# Designing a minibinder against a DUF5961 family protein

A surface that mixes carboxylates with exposed hydrocarbon poses a chemical problem: a binder must cover the nonpolar groups while replacing the water it strips from the charged ones. The target here, a DUF5961 family protein from Phenylobacterium sp., offers such a surface to an 85-residue minibinder. All structures and binding effects described are computed, not measured.

Target sequence: MTAASSFCAFAVHDGRAHGHAVEAESFADAALQFVEVWHPEPDEGEAVRIVVRDQASGEEQCFVVELGLADVQPCEAGRLAS

Starting binder sequence: SLLTLRFLPGYGRSYRADGHSMLRRLAKVRTPDGRRFWVTLTYDLTTDEVEIEIIPGASALSEEEIREIRRLARALFEELRRAAA

Computed backbone of the complex, before any changes:
Amino acid sequence: MTAASSFCAFAVHDGRAHGHAVEAESFADAALQFVEVWHPEPDEGEAVRIVVRDQASGEEQCFVVELGLADVQPCEAGRLAS
Amino acid sequence: SLLTLRFLPGYGRSYRADGHSMLRRLAKVRTPDGRRFWVTLTYDLTTDEVEIEIIPGASALSEEEIREIRRLARALFEELRRAAA
């Protein structure tokens, strides 16, 4: 079944309180849907970091969407230096 | 069947690779049966070829859908190139 899931997405620099509901088929699609609808301002590096939460499971994934590269990548790998 | 394809505004790359001018865009696909998903499109201005990358977790595409996306993408990239000239 490829039914859309319900997500909540927010830009990291805006914080969780500014999350928006997004219906999409995947975490990555939800991040891009969020960018298309809400036009979050990019960070210093011409990118926007977006956290996407699956509302049913509570799972979260983070993506970097880069304007100058037209690219979507996971946020991970050293983001949390602990 | 009538697919639609449009670029994500404000997100785009123009670059050179191996002497070829390249354009890259994130694009949203809408199918006649109501599926909506994103792809990455790369257009080689030298060869006039379009490459499609499906974002992980997205729906599988039929052979016919791939052909139609390439056709629409080529037209959009040509319009984009013309507007930039």

On the target, a helix displays L32 among D29, Q33 and E36, beside a segment running from L67 to P74. The starting binder meets the helix with R6, L8, K28 and W38, and the segment with G12, R13 and R24, while its Y11 and L26 touch both. Each variant is made from the baseline, meaning the best design so far.

1. Variant T40Q. Predicted outcome: a large gain of affinity. On binder strand 4, threonine only grazes target A70, whereas glutamine hydrogen-bonds to the A70 backbone and to target D71. The longer side chain probably brings its amide within reach of polar groups that threonine cannot satisfy. Binder R24 also gains packing against A70, although L8 and Y11 lose some nonpolar contact. T40Q enters the baseline.

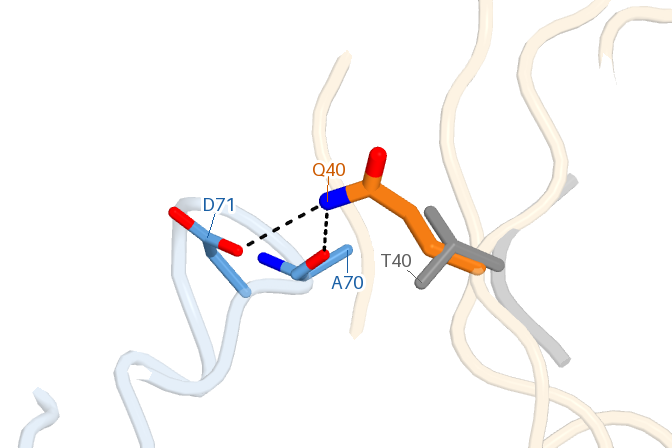
T40Q, with the old side chain in gray, the new one in orange, and target A70 and D71 in blue. Here and below, any dashes link polar atoms that lie close in one sampled model; the text goes by what most predictions agree on, which may be fewer bonds.

2. With L8Q in place, predicted binding is much weaker than for the baseline. Leucine, in a binder loop, rests against target E36, and the glutamine variant cannot be placed reliably on the target. The position may need hydrocarbon despite its acidic neighbor, since glutamate also has methylene groups to cover.

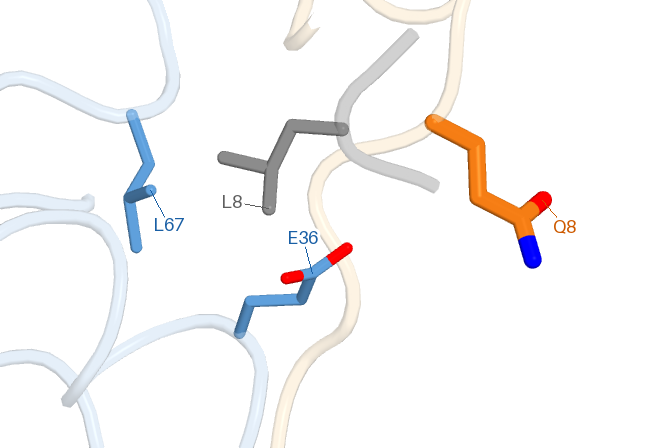
L8Q overlaid on the earlier design's pose, near target E36 and L67.

3. F37L and I55K together are estimated to diminish binding greatly. Binder F37, on strand 4, has only marginal contact with target D29, while loop residue I55 lies against target A28 and L32. No dependable complex emerges for the variant. Placing a charge on that nonpolar patch is a plausible cause, but the mutations are not tested separately.

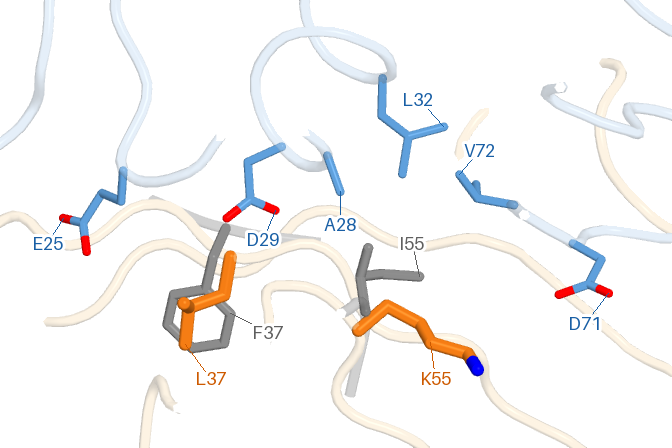
F37L and I55K overlaid on the earlier pose, with target residues including A28, D29 and L32.

4. The W38Y variant, built from the baseline, is modelled as much the weaker binder. On binder strand 4, W38 makes a backbone hydrogen bond to target D29 and spreads across D29, L32 and E36. With tyrosine, the binding geometry is uncertain. Its smaller ring may cover this helix less effectively than the indole.

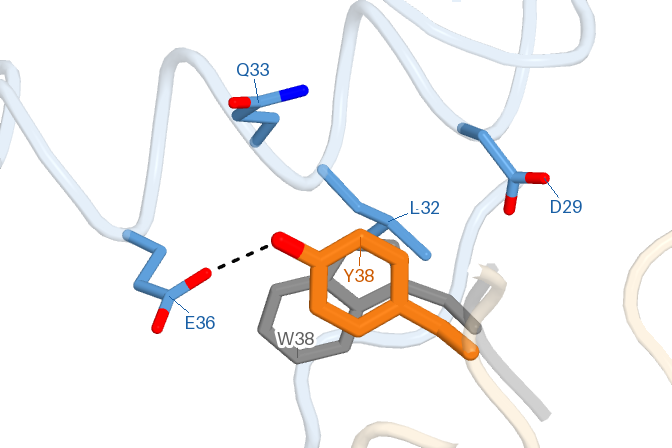
W38Y beside target D29, L32, Q33 and E36.

5. Variant G12A. Predicted outcome: a large loss of affinity. In the baseline, this binder loop glycine only brushes target L67, G68 and A70. Alanine forms a backbone-to-backbone hydrogen bond with L67, but binder R13 loses its packing on target L69. The added methyl group may shift the loop at a cost that the bond cannot repay.

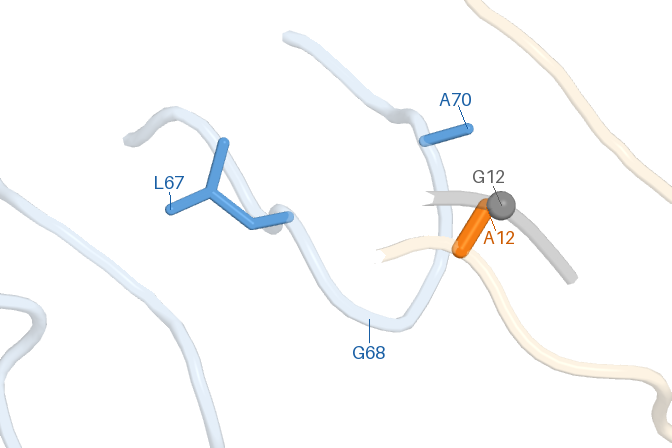
G12A beside target L67, G68 and A70.

6. With G10R and R13H in place, computed binding is stronger than for the baseline. Binder loop position 10 makes no persistent target contact as either residue. On strand 2, H13 keeps the packing that arginine made against target L69 and adds a hydrogen bond to the target G68 backbone. The compact imidazole may suit that spot, though neither mutation can be credited alone. Both are carried forward.

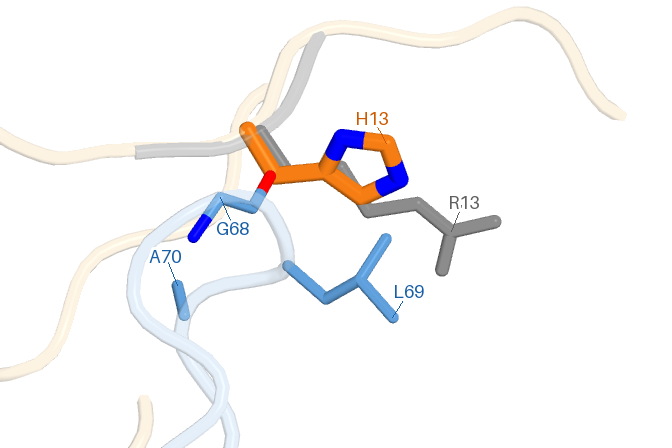
R13H beside target G68, L69 and A70.

7. W38Y, made on the updated baseline, is estimated to diminish binding greatly. This time tyrosine keeps tryptophan's contacts, packs against target Q33 and hydrogen-bonds to target E36. Elsewhere, binder Y11 gains contact with target V35, but H13 and K28 lose their hydrogen bonds to target G68 and Q33, and R24 leaves target A70. Local additions apparently fail to offset a poorer overall fit.

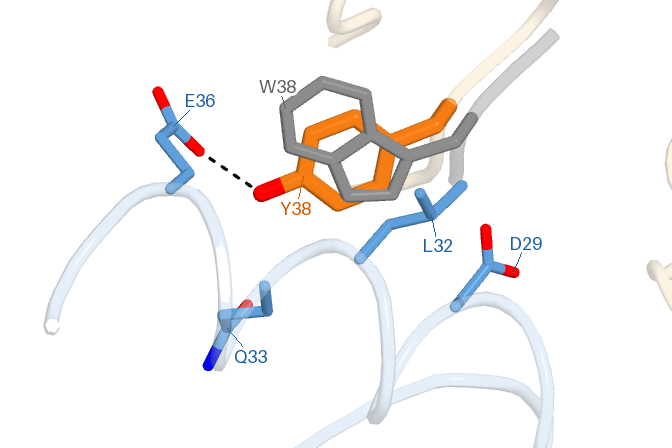
W38Y with target D29, L32, Q33 and E36.

8. The K28R variant is predicted to be a weaker binder than the baseline. Lysine, on binder strand 3, hydrogen-bonds to target Q33 and forms a salt bridge with target E36. Arginine retains only the hydrogen bond here. Because the charge is unchanged, the bulkier guanidinium group probably fits this position less well.

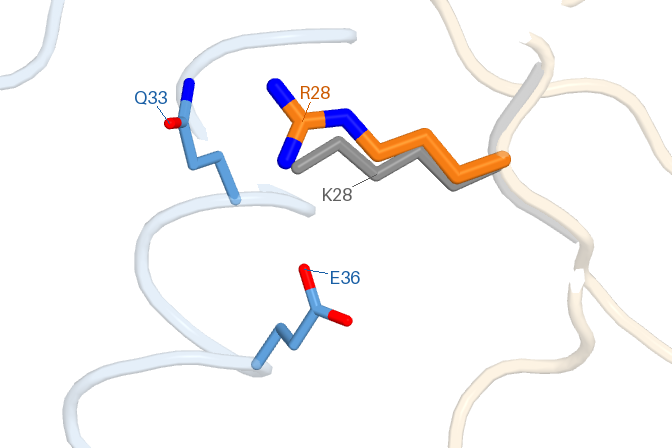
K28R beside target Q33 and E36.

9. Variant S59R. Predicted outcome: a large gain of affinity. Serine in this binder loop has no lasting target contact, while arginine reaches target T2 with a hydrogen bond. Binder R35 gains a salt bridge to target E25, and L26 and I55 gain packing on target D71 and V72, respectively, although K28 loses its bond to target Q33. A long cationic side chain plausibly suits this acidic target and helps nearby residues settle against it. S59R joins the baseline.

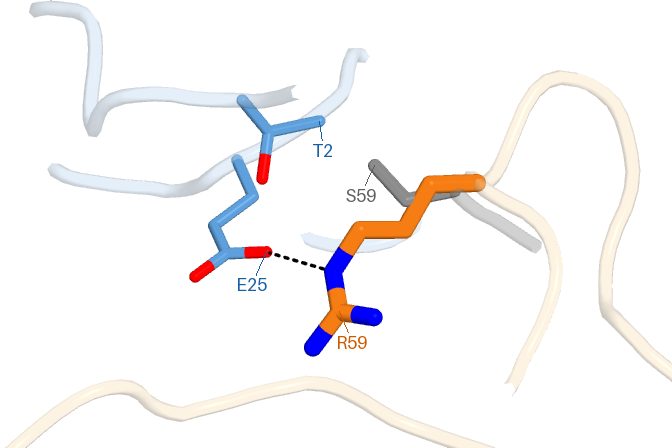
S59R beside target T2 and E25.

10. With R24S and R35Y in place, binding is expected to be much weaker than for the baseline. Binder R24, on strand 3, hydrogen-bonds to the target L69 backbone and lies against A70. R35, on strand 4, packs and pairs with target E25. The variant has no trustworthy bound structure. Both mutations remove positive charge facing an acidic protein, and either could contribute.

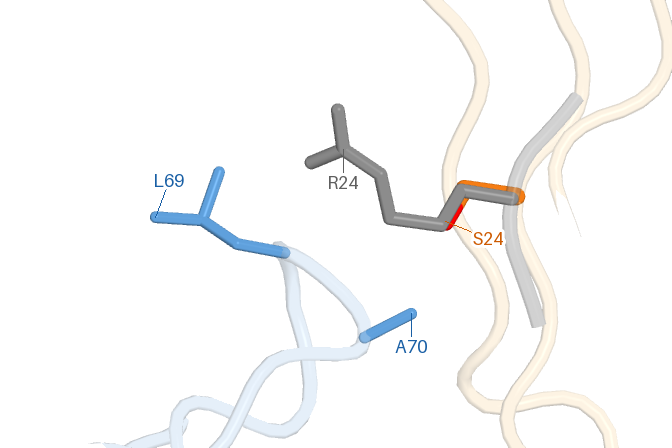
R24S overlaid on the earlier pose, near target L69 and A70.

11. R59H is estimated to diminish binding. Histidine loses the hydrogen bond to target T2 and only skims target E25. Binder R35 stops packing against E25, and L26 trades target L32 and D71 for V72. Shorter and mostly neutral, histidine seems to lack the reach or charge that serine also lacked in this loop.

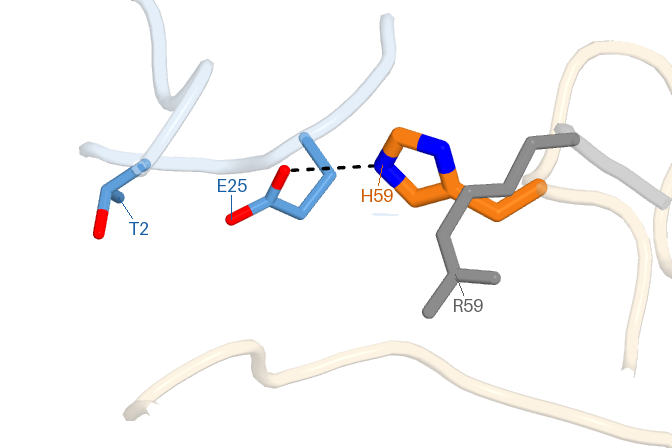
R59H beside target T2 and E25.

12. The variant combining K28R and W38Y is modelled as a much weaker binder than the baseline. Here R28 keeps the salt bridge to target E36, and Y38 adds a hydrogen bond to it. Binder Y11 and R24 also gain contacts, but L26 loses packing on target L32 and D71, as does I55 on target D29. Each mutation was unfavorable alone, and the added polar bonds appear to be a poor exchange for close packing.

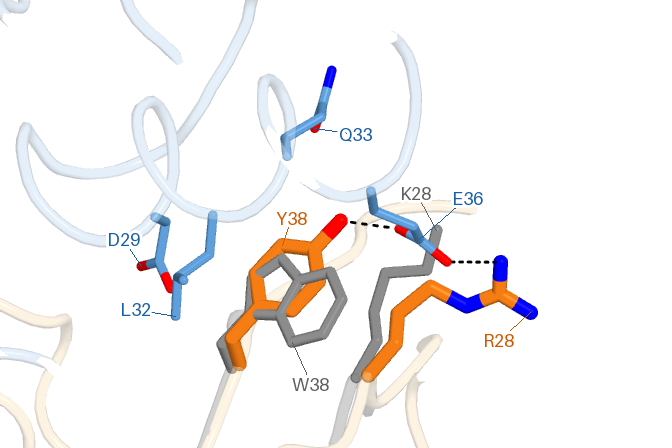
K28R and W38Y beside target D29, L32, Q33 and E36.

13. Variant W38R. Predicted outcome: a large loss of affinity. The binder's tryptophan now covers target D29, L32, Q33 and E36, and arginine yields no convincing placement. Although it complements the nearby acids in charge, a flexible cation probably cannot replace a broad ring over L32. Together with the tyrosine variants, this suggests that the indole's size and shape matter.

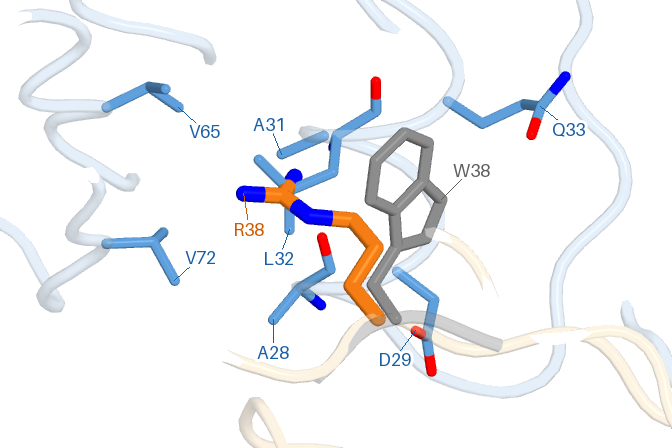
W38R overlaid on the earlier pose, with target residues including D29, L32 and Q33.

14. With R35Y alone in place, predicted binding is much weaker than for the baseline. Tyrosine lies against target T2 and E25 but cannot form arginine's salt bridge to E25. Binder L26 also loses contact with target L32, and I55 and P56 with target V72. The ion pair may hold this edge of the interface in position.

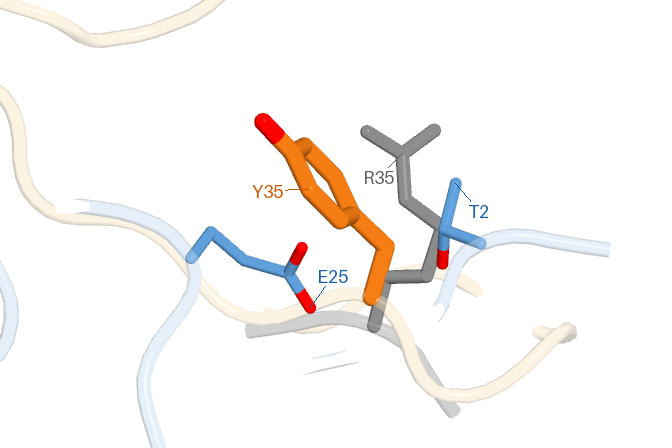
R35Y beside target T2 and E25.

15. L26K is estimated to diminish binding greatly. From binder strand 3, leucine spans target L32, A70 and D71, linking the two sides of the site. The lysine variant finds no reliable binding mode. Burying its ammonium group beside L32 likely costs more in lost hydration than pairing with D71 could return.

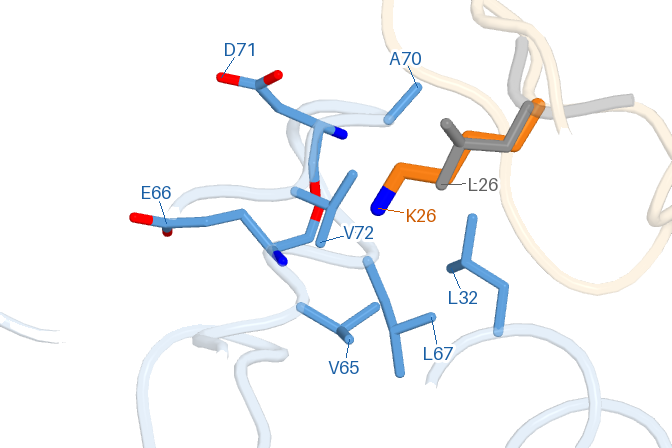
L26K overlaid on the earlier pose, with target residues including L32, A70 and D71.

16. The variant carrying L8Y and R35V is computed to be a much weaker binder than the baseline. It replaces the binder leucine against target E36 and the arginine paired with target E25, and its own contacts cannot be assigned with confidence. Valine cannot make the salt bridge, and tyrosine may crowd the loop, but their shares of the loss are unknown.

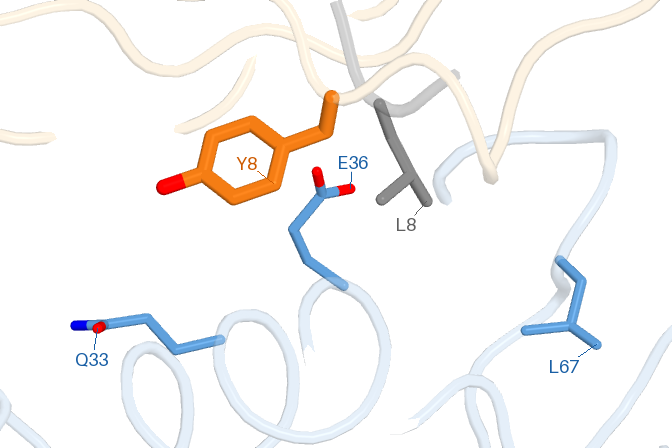
L8Y beside target Q33, E36 and L67.

17. Variant R24V with G57Y. Predicted outcome: a large loss of affinity. Binder R24 engages the target L69 backbone and A70, while loop residue G57 scarcely meets target S26. The variant's position on the target is unresolved. Valine lacks arginine's reach and hydrogen-bond donors, and tyrosine could strain the glycine's loop, so either may be responsible.

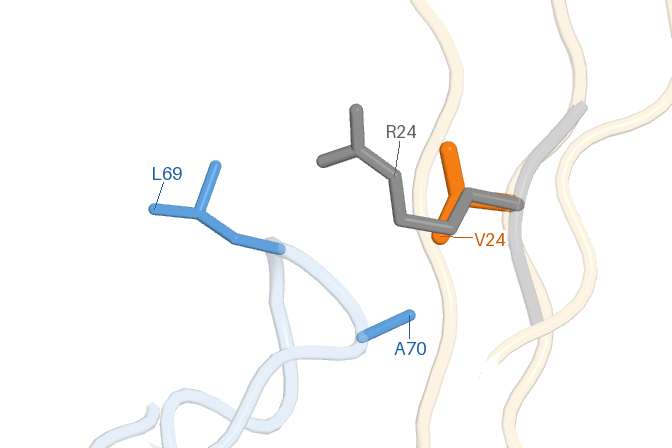
R24V overlaid on the earlier pose, near target L69 and A70.

The best design overall is variant 9, which carries G10R, R13H, T40Q and S59R. Its interface is modelled with confidence, and it is predicted to bind far better than the starting design.

Final binder sequence: SLLTLRFLPRYGHSYRADGHSMLRRLAKVRTPDGRRFWVQLTYDLTTDEVEIEIIPGARALSEEEIREIRRLARALFEELRRAAA

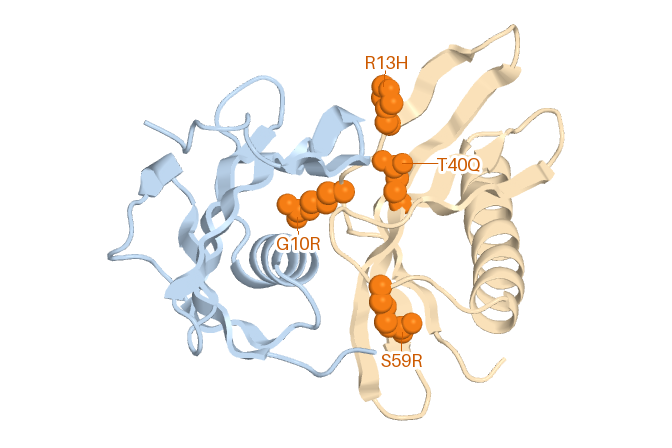
The whole final complex, with the target in pale blue, the binder in pale orange, and side chains that differ from the start as orange spheres.

Against this target, the predictions favor a nonpolar center bordered by long polar and cationic side chains. Binder W38, L26 and I55 surround target L32, with a broad indole preferred at 38, leucine at 26 and probably an aliphatic residue at 55. Binder L8 supplies hydrocarbon against target E36. At the border, the favored pairings are binder K28 with target E36, R35 with target E25, and R59 with target T2. Exposed target backbone at G68, L69 and A70 takes hydrogen bonds from binder H13, R24 and Q40, respectively, although only Q40's benefit is isolated.

The predictions disfavor charge in the nonpolar center, glutamine at binder position 8, alanine in place of G12, and loss of the arginines at 35 and 59. Even the conservative mutations W38Y and K28R fare worse, and an extra hydrogen bond is not favored when the surrounding fit suffers for it.